Biochemist: This site mixes exposed hydrophobic side chains with charged groups and backbone that needs hydrogen-bond partners. How does an antibody satisfy them all? The target is an Hsp20/alpha crystallin family protein from a Hydrogenedentes bacterium.

Target: MTACAPQVATRYLIPRVNVVDEAERVVIEAELPGVAKADLSLEVKDGELTLVGKRANATREGHYIMRERAFADYRRVFALSNAIDPTRIEAEMKDGLLTVTLHKTDRVKPRKINVN

Starting Fv: VH: QVQLVQSGGEVKKPGASVKVSCKASGYTFTNSYISWVRQAPGQGLEWMGWINPRGGRTNYEQKFQGRVTMTTDTSTGTAYMELRSLTSDDTAVYYCARNLAYIGLGSPGGVFAVWGQGTTVTVSS VL: DIQLTQSPDSLAVSLGERATINCKSSQSLSYYSNYNDFLAWYQQKPGQPPKLLIYWASKRASGVPDRFSGSGSGTDFTLTISSLQAEDVAVYYCQQSYDETATFGGGTKVDIK

Modelled complex:
């Protein structure tokens, strides 16, 4: 009996992030508990950095009495400005923490300093 | 000078469609998302969706999914919003707005630093 | 979906006095560390498009007078007009940009008392 199948458009969780803006780079630290490195997708396309982390499903014994949080993969999209060089992006995954380093372009000119 | 100049007001009958244009100038058109926001008479601001001119990816507010189509023409720097199956509840001023990121990273939802002048759409029988 | 609730719906303030507008989010809009929260404030006068006042919760947009300030973090945010002027009569909206959507608060009408 297959009266109800899950929707393909399963909801995503939005990972918590820290974003650190430095002189020559921007560093994103994304919390992705339950995501193995092999299940991580990080793509730059059309001025967007798209993070997808598929969570490992652990087998659980028993039945849920109540489940307030659905099992879902992580997804977050960041819009990249022209200050970011899309060819110089580095990533490291360790212990459920993804660190993405976005290097700024050499063509970013100094801003004029406001004198108040 | 960054500007968004919208097409003129329109009067439509229920069941018709409307297509509003938004001509951008003063910046590289493909570097920013364009959002569409409407405002019914005496009501607040209602976000309808955005389009990324690079690649054409869209995100529509659930209320408009299936009735709205947002497109761009990168050769002219123009964004379009088409709303179909109009009812009197669609009577509103429709704005386009440019997402302006202050730093090198932002969210697609964006901060709307530059707005078009608005296009009044009146739906009446 | 992120919901924004503004209070009050309307506010009457004497010229030169302080106006305070609140915006509450159904979930946190914070990045941690050296970034501000993803909340913006707009001013809209009749017959005009909205005008950006504050972004990242507390940063004034270019050309916005010093009497406008934004504060708060997480879920609770405030727009303050420290000394109300006649040209400040308008409707004020908060707006989140934390996720891939944009959500506006319901607006707060500010009038001269």

Structural biologist: All structures and binding effects here are computed, not measured. Numbering is sequential along each chain. Antibody residues carry VH or VL, and the rest are the target's.

Initially, CDR-H3 lays VH Leu105 against Val19, Val26, Ile28 and Phe78, while its backbone pairs with Ala79 and Ser81. VH Tyr33, Asn52 and Arg57 surround Glu48, and VL Glu100 forms a salt bridge with Arg75.

Biochemist: Does the first round, VH S107R + VL F38Y, improve binding?

Structural biologist: No, predicted binding declines. In CDR-H3, VH Ser107 only grazes Ala79, whereas arginine brings positive charge near Arg76, probably causing repulsion. In CDR-L1, tyrosine loses VL Phe38's faint contact with Arg76. Either mutation could be responsible.

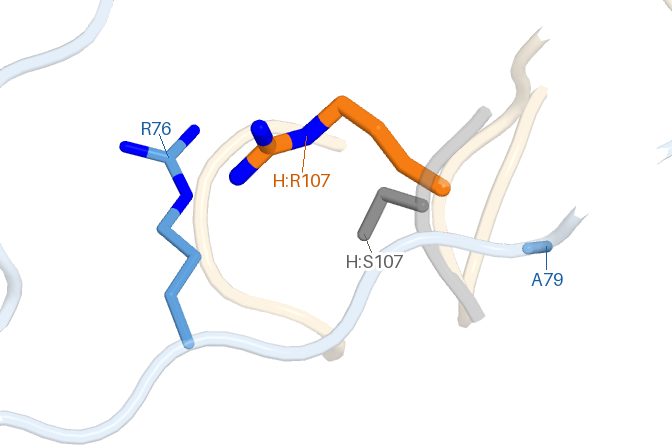
VH S107R near Arg76 and Ala79, with the old side chain gray, the new one orange and target residues blue. These views use one predicted model apiece and draw its polar contacts as dashes; the description keeps to bonds found in a majority of the models.

Biochemist: Is VH Y33L + VH R57Q a gain or a loss?

Structural biologist: Seemingly a large loss in predicted binding. VH Tyr33 in CDR-H1 hydrogen-bonds to Glu48 and rests against it and Ala79, while VH Arg57 in CDR-H2 forms a salt bridge with Glu48. Removing both hydroxyl and charge may leave that carboxylate poorly partnered, but the variant cannot be placed reliably, so its contacts are unknown.

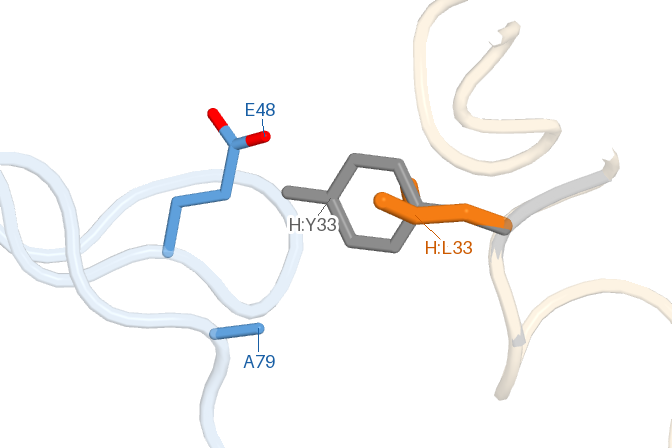
VH Y33L near Glu48 and Ala79, with the variant overlaid on the parent's pose.

Biochemist: Is VL S30D better, worse or the same?

Structural biologist: Better, as modelled, so it becomes the parent. Neither serine nor aspartate at this CDR-L1 position touches the target consistently, leaving the gain unexplained by contacts.

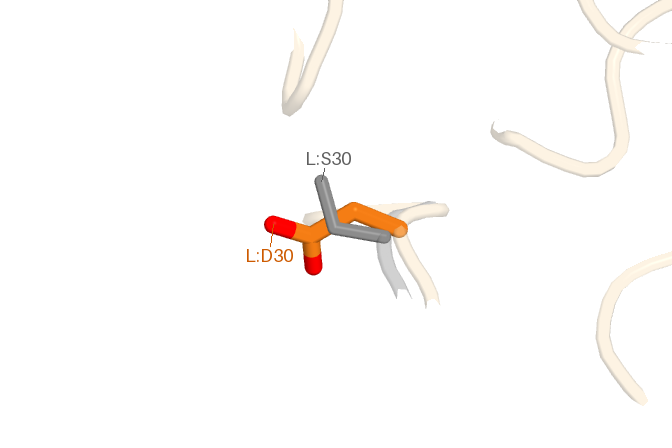
VL S30D, with no target residue close enough to draw.

Biochemist: True or false: VH N52W + VH I103G + VH G106I strengthens binding.

Structural biologist: True, predicted binding improves, and we keep all three. Like the asparagine, VH Trp52 hydrogen-bonds to the Asp46 backbone, but it trades the bond to Glu48 for packing against Glu48 and Ala79. VH Ile106 retains the backbone pairing with Ala79 and adds side-chain contact. VH Ile103 brushes Ser81, whereas glycine brushes Asp21, Val26 and Ile84. The antibody shifts, shedding some CDR-L1 contacts, but better coverage of Ala79 may outweigh that.

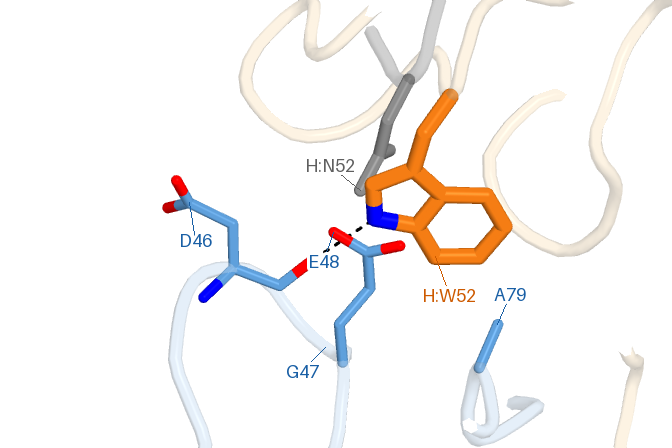
VH N52W beside Asp46, Gly47, Glu48 and Ala79.

Biochemist: How does VH R57T + VH G104F + VL N34M stack up against the parent?

Structural biologist: Far behind in the prediction. VH Thr57 replaces the Glu48 salt bridge with a hydrogen bond, and VL Met34 loses the asparagine's bond to the Val19 backbone. VH Phe104 reaches Asp21, Val26, Ala83, Ile84 and Lys104, but retains only part of the glycine's hydrogen bonding to Ser81. The extra packing may not repay the lost polar interactions, though no mutation is isolated.

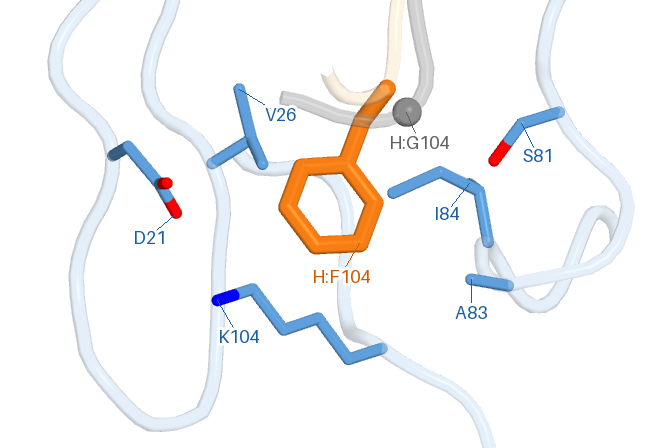
VH G104F among Asp21, Val26, Ser81, Ala83, Ile84 and Lys104.

Biochemist: Does the reversion VH W52N improve binding?

Structural biologist: No, computed binding declines. Asparagine regains its hydrogen bond to Glu48 but gives up the indole's packing on Glu48 and Ala79. The antibody shifts, and VH Ile106 loses its packing on Ala79 too. This isolates a benefit of tryptophan, probably from its broad ring covering this patch.

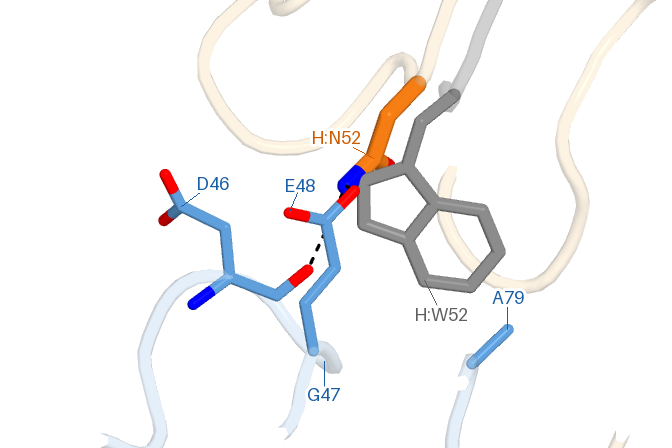
VH W52N beside Asp46, Gly47, Glu48 and Ala79.

Biochemist: Gain or loss for VH R57S + VL L29F?

Structural biologist: A predicted loss. Serine takes away the positive charge near Arg75, but exchanges the Glu48 salt bridge for a hydrogen bond, perhaps a poor trade in this parent. Neither leucine nor phenylalanine at VL 29, in CDR-L1, makes a lasting contact.

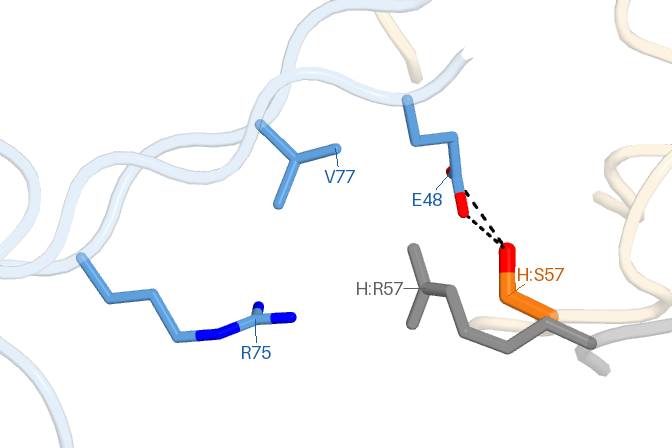
VH R57S near Glu48, Arg75 and Val77.

Biochemist: Is VH A101S + VH S107M + VL Y98L better, worse or the same?

Structural biologist: Predicted to be better, making this the parent. VH Ser107 only skims Arg76 and Phe78, while methionine settles against Phe78. A flexible, uncharged side chain plausibly suits that spot better than arginine does. VL Leu98 in CDR-L3 touches Ile14 as tyrosine does, and VH 101 makes no persistent contact either way. Elsewhere, VH Asn31 gains a hydrogen bond to Asn82. The credit belongs to the combination.

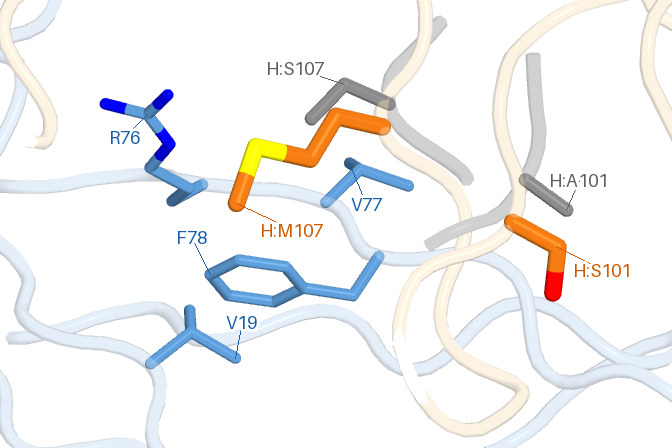
VH S107M and VH A101S, with Val19, Arg76, Val77 and Phe78.

Biochemist: True or false: VH R57S + VL L29F strengthens binding in this parent.

Structural biologist: True, modelled binding improves, and both carry forward. Serine again swaps the Glu48 salt bridge for a hydrogen bond and removes the charge near Arg75. Now, though, VL Phe29 lightly touches Arg16, the VL Ser28 backbone bonds to Arg16, and the VH Gly103 backbone bonds to Asp21. A few packing contacts disappear. The same pair has opposite effects in two parents, so its value apparently depends on how the surrounding loops sit.

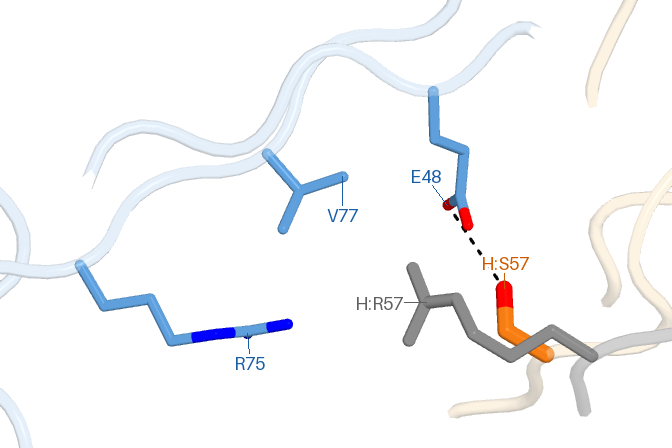
VH R57S in the later parent, near Glu48, Arg75 and Val77.

Biochemist: How does VH Y33F + VH I106M + VL F38I stack up?

Structural biologist: Well behind, with a large predicted drop. VH Phe33 still touches Ala79 but lacks the hydroxyl that bonds to Glu48. VH Met106 keeps the backbone pairing without isoleucine's packing on Ala79 and Ser81. VL Ile38 gives up the ring's contact with Val17 and merely grazes Arg76. VH Trp52 and Ser57 also lose their hydrogen bonds, suggesting that the network around Glu48 is interdependent.

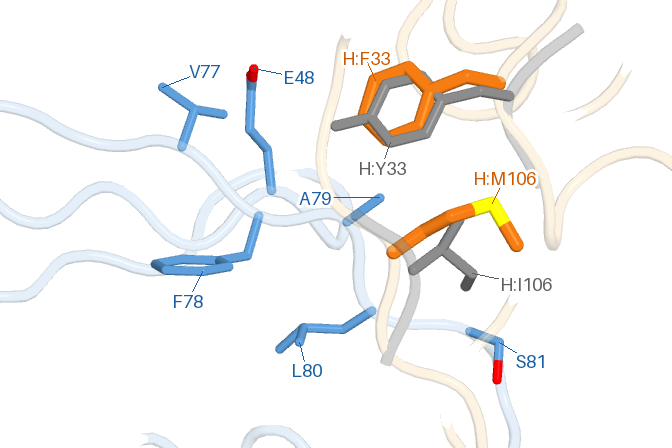
VH I106M and VH Y33F, with Glu48 and the stretch from Val77 to Ser81.

Biochemist: Does VL Y31N improve binding?

Structural biologist: No, predicted binding is on a par, and the parent stays. Tyrosine lies against Arg16, while asparagine hydrogen-bonds to the Val17 backbone, and the VL Asp30 backbone picks up Arg16. These CDR-L1 exchanges seem to balance.

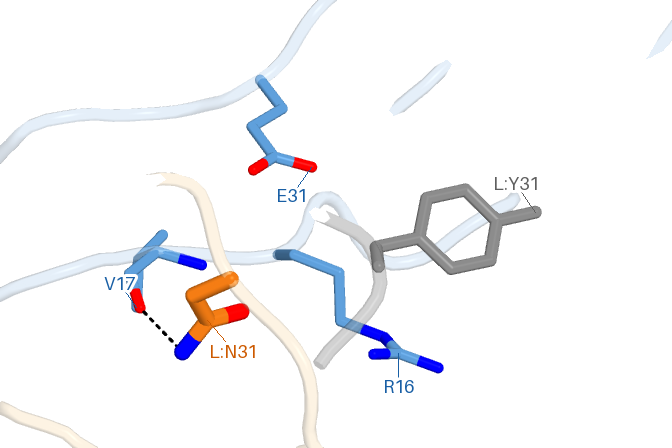
VL Y31N near Arg16, Val17 and Glu31, with the parent overlaid on the new pose.

Biochemist: Is VL F29D a gain or a loss?

Structural biologist: Seemingly neither, a computed wash, so phenylalanine stays. Its faint contact with Arg16 goes, as does VL Tyr32's with Glu31, and aspartate finds no regular partner. The ring appears to contribute little.

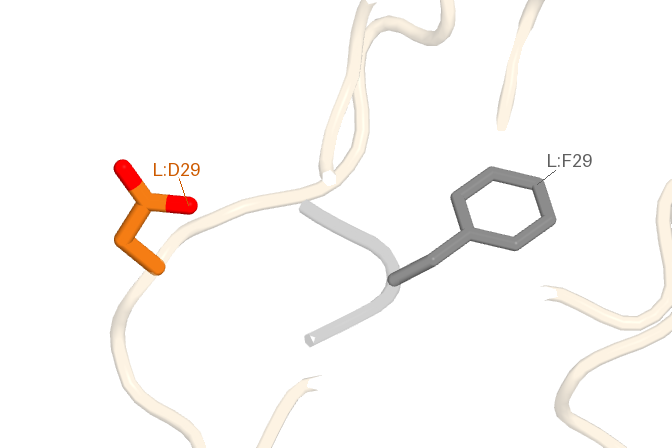
VL F29D with the parent overlaid on the new pose and no target residue close enough to draw.

Biochemist: Better, worse or the same for VH N31R + VL Y35W + VL F38L?

Structural biologist: Much worse, as modelled. In CDR-H1, VH Arg31 bonds to the Leu80 backbone instead of Asn82's and loses contact with Ser81. VL Trp35 rests on Val19, where tyrosine only brushes Asn18, but VL Leu38 leaves Val17. VH Gly103 also loses its bond to Asp21, and VH Ile106 its packing, so the combination may unseat CDR-H3.

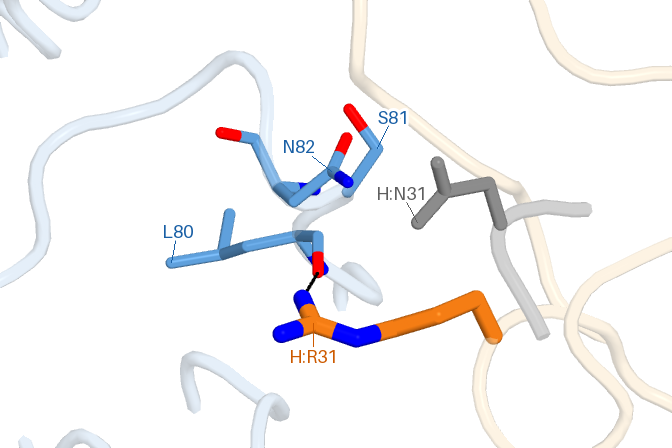
VH N31R beside Leu80, Ser81 and Asn82.

Biochemist: True or false: VL E100W strengthens binding.

Structural biologist: False, predicted binding gets far weaker. In the parent, this CDR-L3 glutamate lies against Arg76 and hydrogen-bonds to the Val77 backbone. Tryptophan packs against Arg75 and Val77, but loses that bond and the negative charge beside the arginines. The antibody shifts, pulling VH Leu105 off Val26 and breaking backbone bonds to Asp21 and Arg16. Bulk and lost polarity probably both matter.

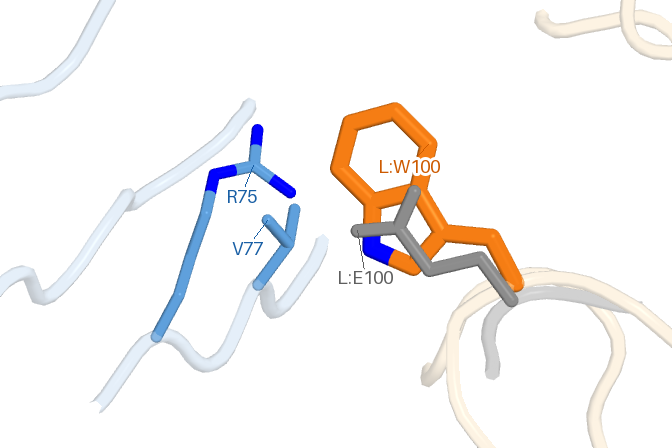
VL E100W near Arg75 and Val77, with the parent overlaid on the new pose.

Biochemist: Which design comes out best overall?

Structural biologist: The round nine design, with a confidently modelled interface and far better predicted binding than the start. It carries VH N52W + R57S + A101S + I103G + G106I + S107M and VL L29F + S30D + Y98L.

Final Fv: VH: QVQLVQSGGEVKKPGASVKVSCKASGYTFTNSYISWVRQAPGQGLEWMGWIWPRGGSTNYEQKFQGRVTMTTDTSTGTAYMELRSLTSDDTAVYYCARNLSYGGLIMPGGVFAVWGQGTTVTVSS VL: DIQLTQSPDSLAVSLGERATINCKSSQSFDYYSNYNDFLAWYQQKPGQPPKLLIYWASKRASGVPDRFSGSGSGTDFTLTISSLQAEDVAVYYCQQSLDETATFGGGTKVDIK

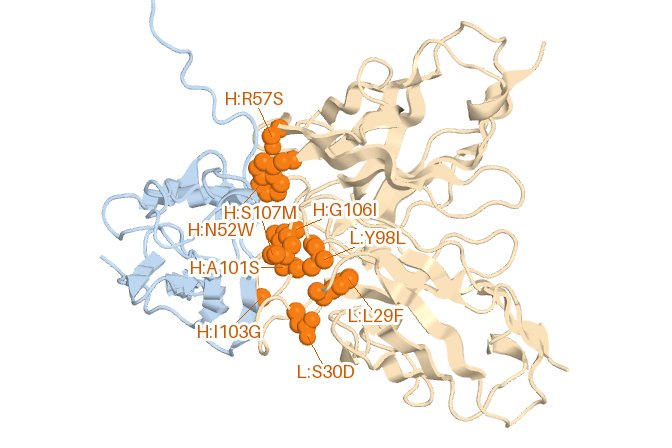
The final complex, with the target pale blue, the antibody pale orange and side chains that differ from the start as orange spheres.

Biochemist: So what does this target want from a binder?

Structural biologist: The predictions favor a hydrophobic CDR-H3 held by backbone hydrogen bonds: VH Leu105 on the patch around Val19 and Phe78, Ile106 on Ala79, Met107 on Phe78 and Pro108 on Val77, with Gly103 and Gly104 bonding to Asp21 and Ser81. Around Glu48, they favor VH Trp52's broad ring and a hydroxyl from VH Tyr33, while serine at VH 57 suits only the later parent. VL Glu100 supplies a polar, acidic group beside Arg76 and Val77. VL 29 and 31 tolerate smaller, polar residues.

The clearest things to avoid are tryptophan at VL 100 and asparagine at VH 52. The predictions also disfavor arginine at VH 107, phenylalanine at VH 104, and replacing VH Tyr33 or VL Phe38, though those mutations appear only in combinations.